Biochemist: A tryptophan stands out at this site on the L,D-transpeptidase from Hyphomicrobiales, and we have a 63-residue minibinder modelled against it.

The target's sequence is: MHISRRGFLAAAVSSAAAMGLRPEAWAEEPFAVNPKEAKAVEYKFQRRDMEFETNEPAGTIVIDAVKRFLYLVHGNGQATRYGVAVGKGAKAWTGEVIIKKKKEWPVWVPAPYHLEVKPDLAKWIPGGMPGGPDNPMGARALYLYKGEIDTINRIHGSAKPKEIGKKATAGCIGMLNVDVIDLYARWRLERGW

The starting binder's sequence is: MDDDDDYDEQRVRVDYDNDVSPEEQLKYFEKMKEYLKEYGEANDEEAFRLYEKLVEEIKEELQ

Computed backbone of the complex, before any changes:
Amino acid sequence: MHISRRGFLAAAVSSAAAMGLRPEAWAEEPFAVNPKEAKAVEYKFQRRDMEFETNEPAGTIVIDAVKRFLYLVHGNGQATRYGVAVGKGAKAWTGEVIIKKKKEWPVWVPAPYHLEVKPDLAKWIPGGMPGGPDNPMGARALYLYKGEIDTINRIHGSAKPKEIGKKATAGCIGMLNVDVIDLYARWRLERGW
Amino acid sequence: MDDDDDYDEQRVRVDYDNDVSPEEQLKYFEKMKEYLKEYGEANDEEAFRLYEKLVEEIKEELQ
Repeated sequence: MHISRRGFLAAAVSSAAAMGLRPEAWAEEPFAVNPKEAKAVEYKFQRRDMEFETNEPAGTIVIDAVKRFLYLVHGNGQATRYGVAVGKGAKAWTGEVIIKKKKEWPVWVPAPYHLEVKPDLAKWIPGGMPGGPDNPMGARALYLYKGEIDTINRIHGSAKPKEIGKKATAGCIGMLNVDVIDLYARWRLERGW
Repeated sequence: MDDDDDYDEQRVRVDYDNDVSPEEQLKYFEKMKEYLKEYGEANDEEAFRLYEKLVEEIKEELQ
């Protein structure tokens, strides 16, 4: 099969993370990812494809902050739904924001509510905690902007299964690592829509 | 320019059903404003002004 530049993106994404349902795909992560967490979540918050009627174009992420669902819109009344943990800050950012930056295993700069609980985390400001198993951002982060202004809100990994579907104390939107890796991979497949 | 660095900007819409009170929003935005004042790098000046504007808007709503 000859793959053009546009087809190359589809083929490249299909090789590991986008095909990404095999243990071998997760073996390519620099840190361990536990795929069994996907089934540890309450059933309604487990990832699934579903009908989702919306006026939003394909590739849009819709977050229901009250019900703690995140939808990746595919178009034609279809979406993939994920369960999320929603921090207080996520609810404060109603309406439209834009993802302008994405990172795998990101550096983490603690937020105010982390410093209230554990002031010693200030040592990580401004340089940030490196990515890894102790980093609360987990495997992926999607950075939310209002226009050109960084809101300092992120969709990120490392949520525990028990946190999914709950109001978290952090100001961000948390996902299981396996789910944010899936969302991140599908993001690339849908950039051309 | 890298295609990943180009990021076709992707829309995110955050919906809620009016569970969040203006008082809770104000508290959060004031904390973020204070945080950015204390710990923000020079590039965060725009973020500080955004939070400042949001605080003012909510205070007007609460009058």

How does the binder meet that tryptophan?

Structural biologist: The structures and binding outcomes here are all computer predictions, not measurements. The tryptophan is the target's W93, surrounded by the binder's V14 from its strand, F29 from its first helix, and L50, Y51 and L54 from its second. The strand, positions 10 to 15, also forms backbone hydrogen bonds with target strands on either side.

Biochemist: Each trial is compared with the working design, the best so far. What does E to L at position 9 do?

Structural biologist: It is predicted to impair binding, so E9 stays. In the loop before the binder's strand, E9 lies against the target's I98 and forms a salt bridge with K100. Leucine still touches both but cannot pair with the lysine's charge, which may explain the loss.

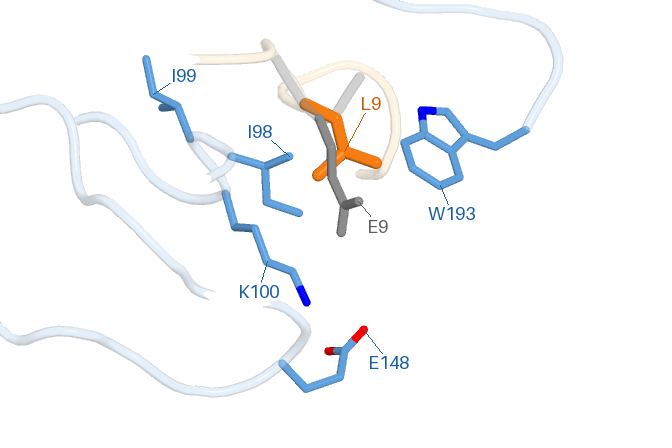
E to L at position 9, with the old side chain gray, the new one orange, and target residues including I98, K100 and E148 blue. Throughout, dashed lines are the polar contacts of just the one model drawn; only those that persist from model to model count as bonds in the text.

Biochemist: And D to W at position 4?

Structural biologist: The predicted effect is neutral, and it is not adopted. This loop residue exchanges a salt bridge with the target's R188 for contacts with K101, K103 and Y143, perhaps an even trade.

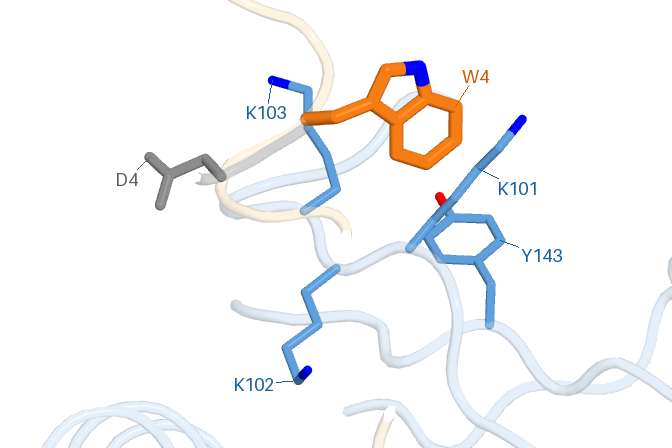
D to W at position 4 beside target K101, K103 and Y143, with the old binder overlaid on the new pose.

Biochemist: What about A to S at position 47?

Structural biologist: That is predicted to improve binding, and S47 joins the working design. The alanine, in the second helix, only grazes the target's I149 and D150. Serine hydrogen-bonds to the backbone of D150 and meets I152, so a small hydroxyl seems well suited to holding this target loop.

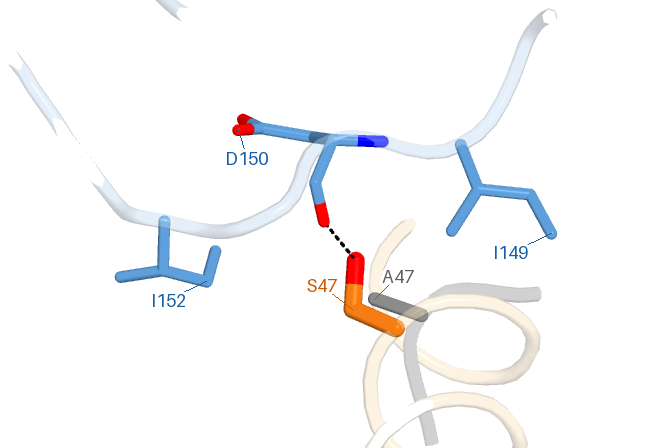
A to S at position 47, with target I149, D150 and I152.

Biochemist: How do E to I at position 9 and Q to T at position 10 fare together?

Structural biologist: The pair is predicted to be damaging and is dropped. The binder's I9 gives up the salt bridge to target K100 and shifts toward I61, L72 and W187. At the start of the strand, Q10 reaches the target's I61, I99 and W187 and hydrogen-bonds to G59 and K102, whereas the shorter threonine retains only the backbone pairing with I99. Either substitution could be responsible.

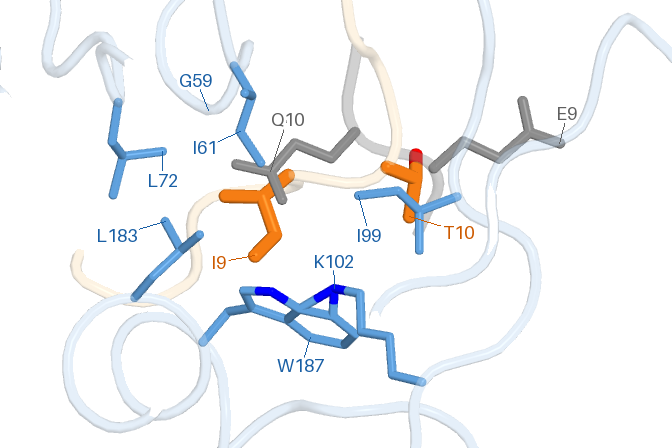
E to I at position 9 and Q to T at position 10 near target G59, I61, I99 and W187, with the old binder overlaid on the new pose.

Biochemist: What of Y to A at position 16 with K to R at position 31?

Structural biologist: The predicted effect is positive, and both carry forward. Loop position 16 makes only glancing contact, with target V66 before and a few more neighbors afterward. In the first helix, K31's salt bridge to target E116 gives way to R31 resting against Y113. Arginine's flat end group can suit an aromatic ring, but the trial cannot separate the two substitutions.

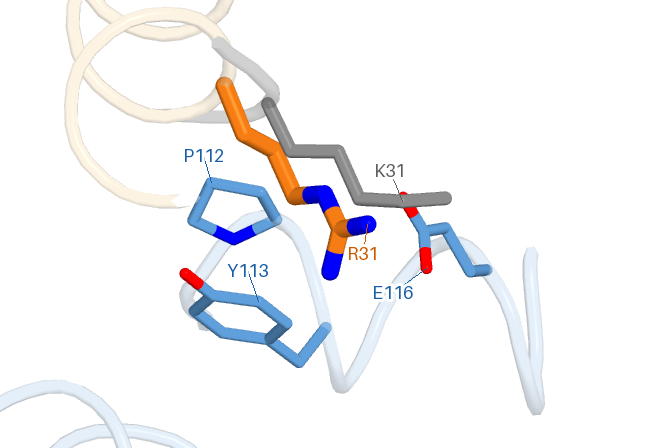
K to R at position 31, with target P112, Y113 and E116.

Biochemist: And E to R at position 41 with E to A at position 46?

Structural biologist: Predicted binding is essentially unchanged, so neither is kept. The binder's loop residue 41 moves from brushing target P126 to fuller contact. In the second helix, alanine touches target I149 as glutamate does, suggesting that this contact needs no charge.

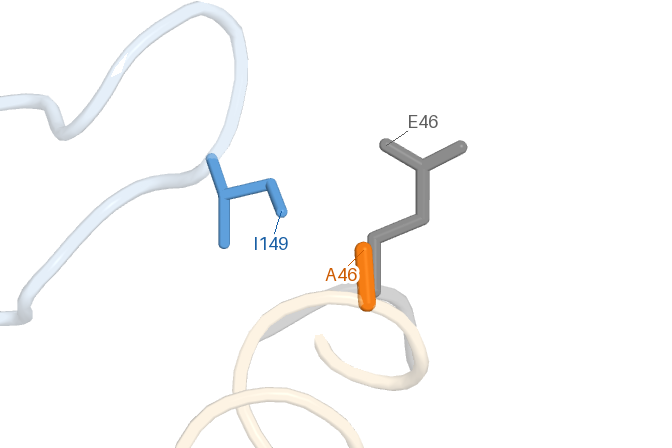
E to A at position 46, with target I149.

Biochemist: Take V to I at position 14, D to N at position 15 and R to M at position 31. What happens?

Structural biologist: The combination is predicted to be advantageous, and all three enter the working design. In the strand, isoleucine preserves valine's contacts with the target's I63, W93 and T94, and with an extra carbon also reaches A90. N15 keeps the same backbone bonds to target I63 and A65. M31 retains target Y113 and adds P112. Fuller hydrophobic packing is a plausible reason, though no single substitution can take the credit.

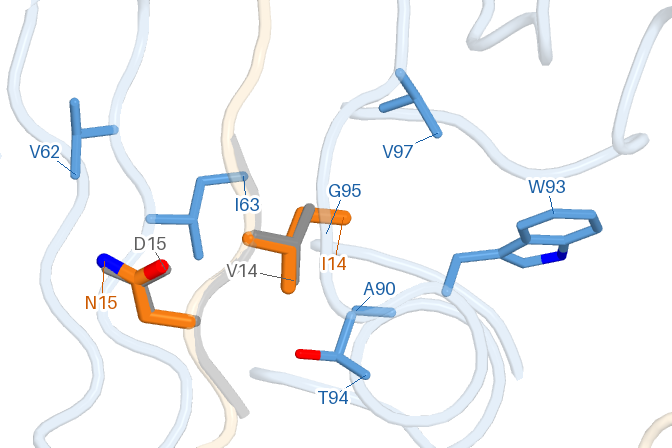
V to I at position 14 and D to N at position 15, with target residues including I63, A90, W93 and T94.

Biochemist: What about Q to I at position 10, V to I at position 12 and F to N at position 29?

Structural biologist: They are predicted to impair binding severely and are discarded. I10 cannot make glutamine's side-chain hydrogen bonds to target G59 and K102. V12 nestles among the target's I61, I63, V97, I99 and L144, and the bulkier isoleucine loses L144. F29 leans on target A92 and W93, while asparagine merely skims A92. Removing that aromatic cover may be costly, but its share is unknown.

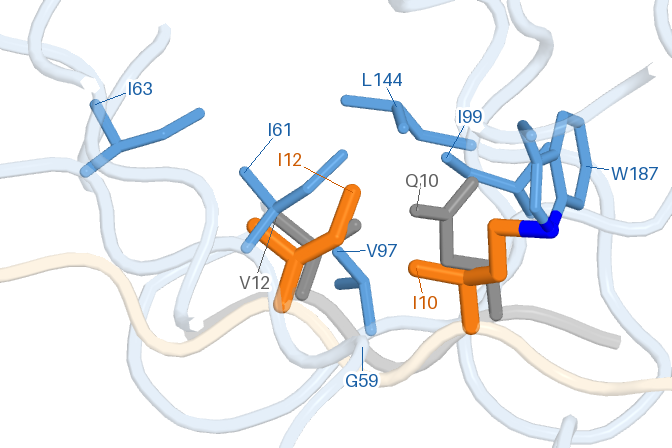
V to I at position 12 and Q to I at position 10, with target residues including I61, I99, L144 and W187.

Biochemist: And D to Y at position 6?

Structural biologist: Here the predicted effect is negative, so D6 remains. This loop aspartate has no lasting partner, and tyrosine hardly reaches the target's K100, K101 and K102. Some contacts shift elsewhere, but they offer no clear explanation.

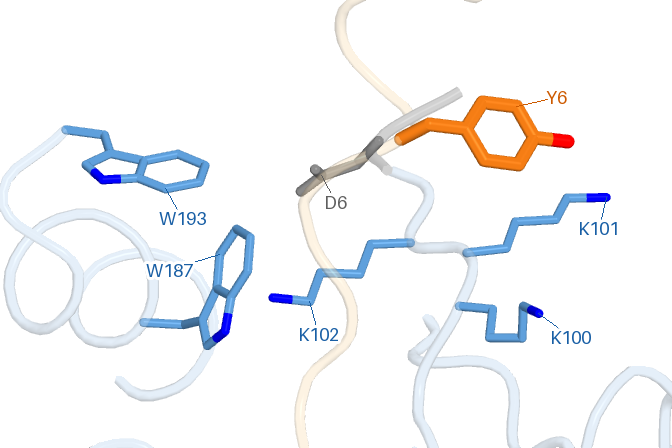
D to Y at position 6, with target residues including K100, K101 and K102.

Biochemist: How about D to P at position 5?

Structural biologist: It is predicted to be tolerated, without a gain, and is left out. Neither residue holds on to the target, which may be why this loop accepts proline's rigid backbone.

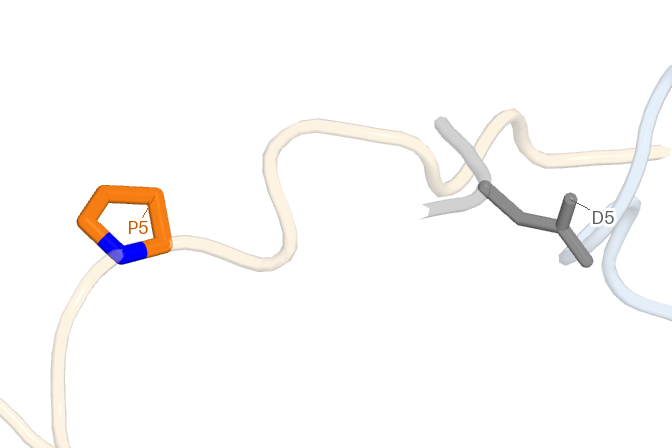
D to P at position 5, with the old binder overlaid on the new pose and no target residue near enough to draw.

Biochemist: What does Q to K at position 25 do?

Structural biologist: Predicted binding stays about level, and Q25 is retained. In the first helix, lysine still touches target A92 but loses glutamine's hydrogen bond to its backbone. The binder's I14 and A16 also lose hydrogen bonds to target T94, so these bonds appear dispensable.

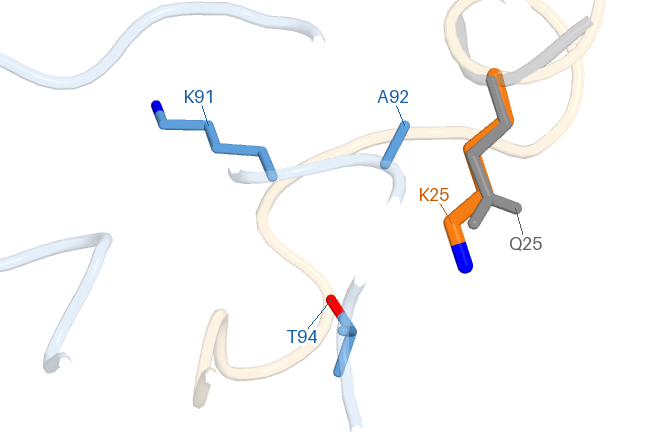
Q to K at position 25, with target K91, A92 and T94.

Biochemist: And E to A at position 9, R to Y at position 13 and Y to P at position 39?

Structural biologist: That set is predicted to be highly damaging, and none is kept. A9 loses the salt bridge to target K100. Y13 maintains the strand pairing but lacks arginine's salt bridge to target E56. P39 gives up tyrosine's contacts with target L115 and I125, and proline may also distort the first helix. Any of these could contribute.

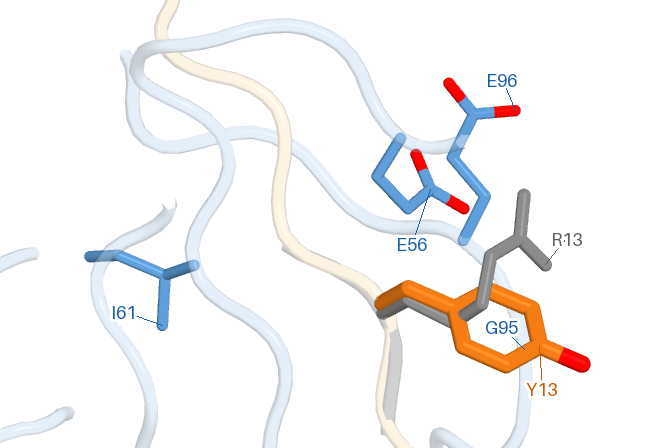
R to Y at position 13, with target E56, I61, G95 and E96.

Biochemist: What about R to Q at position 13 with F to P at position 29?

Structural biologist: Together they are predicted to impair binding, so the working design stands. Glutamine keeps the backbone pairing but has no charge to offer target E56. Proline, which lacks the backbone hydrogen a helix relies on, loses phenylalanine's contacts with target A92 and W93. Both original residues look useful, though neither is changed alone.

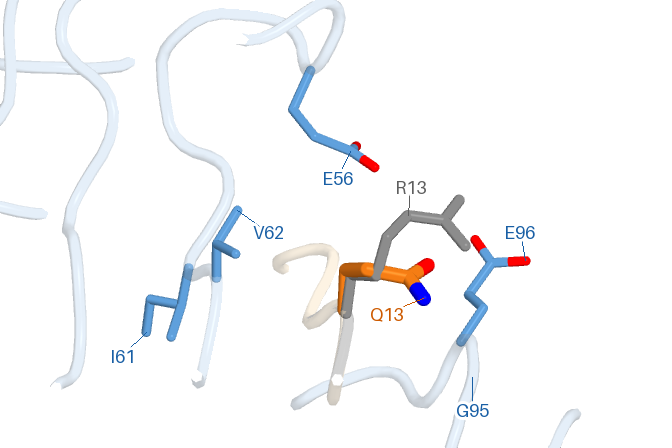
R to Q at position 13, with target residues including E56, G95 and E96.

Biochemist: And Y to D at position 7 combined with Q to K at position 25?

Structural biologist: The predicted effect is negligible, and neither is adopted. Loop position 7 makes no persistent contact either way, and K25 again stays against target A92 without the hydrogen bond.

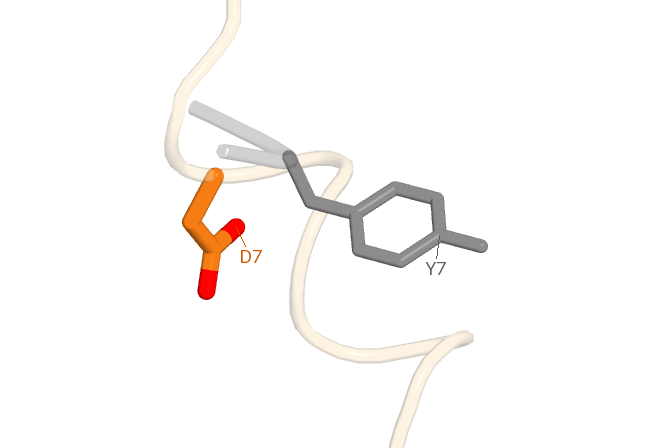
Y to D at position 7, with the old binder overlaid on the new pose and no target residue near enough to draw.

Biochemist: How does D to E at position 17 fare?

Structural biologist: It is predicted to be tolerated but no better, so D17 stays. The longer glutamate lets go of target V66, suggesting that this loop contact contributes little.

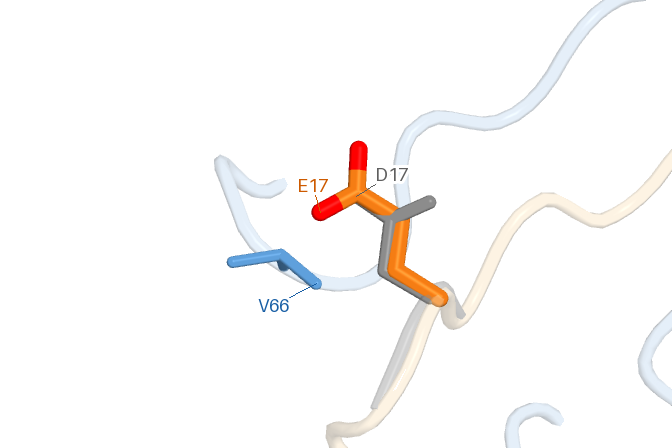
D to E at position 17, with target V66.

Biochemist: And Y to Q at position 28?

Structural biologist: The predicted effect is strongly negative, and Y28 is kept. From the first helix, tyrosine lies across the target's K88, G89 and A92, while glutamine only brushes the first two. The binder's I14 also loses touch with target W93. Glycine and alanine leave room for a broad ring, which probably covers this surface as a flexible amide cannot.

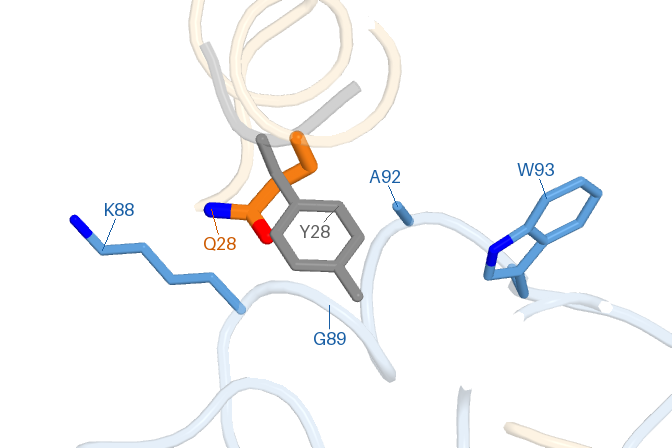
Y to Q at position 28, with target K88, G89, A92 and W93.

Biochemist: Which design comes out best overall?

Structural biologist: The one carrying I14, N15, A16, M31 and S47. It is predicted to bind far better than the starting design, and its interface is modelled with confidence.

Its sequence is: MDDDDDYDEQRVRINADNDVSPEEQLKYFEMMKEYLKEYGEANDEESFRLYEKLVEEIKEELQ

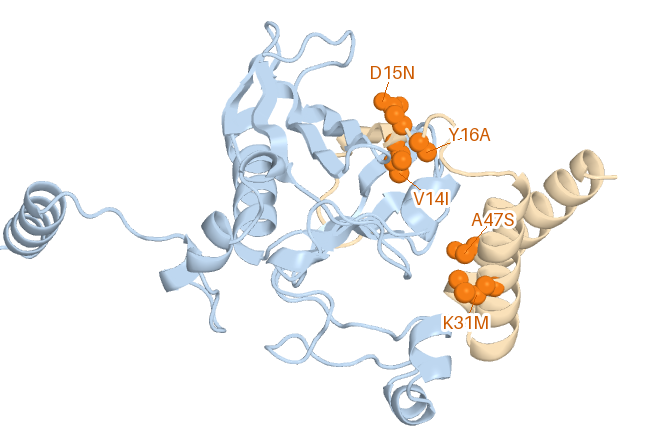
The final complex, with the target pale blue, the binder pale orange and side chains that differ from the start as orange spheres.

Biochemist: So what does this target want from a binder?

Structural biologist: The predictions favor a strand at positions 10 to 15 paired with the target's strands, with hydrogen-bonding glutamine at 10, compact valine at 12 and a branched hydrophobic residue at 14. They also favor an acid at 9 facing target K100 and, less certainly, arginine at 13 facing E56.

In the helices, they favor an aromatic ring at 28 over target G89 and A92, and a small hydroxyl at 47 for the backbone of target D150. The binder's F29, L50, Y51 and L54 cover W93, and methionine at 31 appears to suit target P112 and Y113. Single substitutions support the choices at 9, 28 and 47; the rest depend on combined trials or contacts alone.

The predictions argue against removing the charge at 9, replacing the ring at 28 with a polar amide or placing tyrosine at 6, and probably against losing F29 or putting proline in the first helix. The substitutions tried at 4, 5, 7, 17, 25, 41 and 46 make little predicted difference.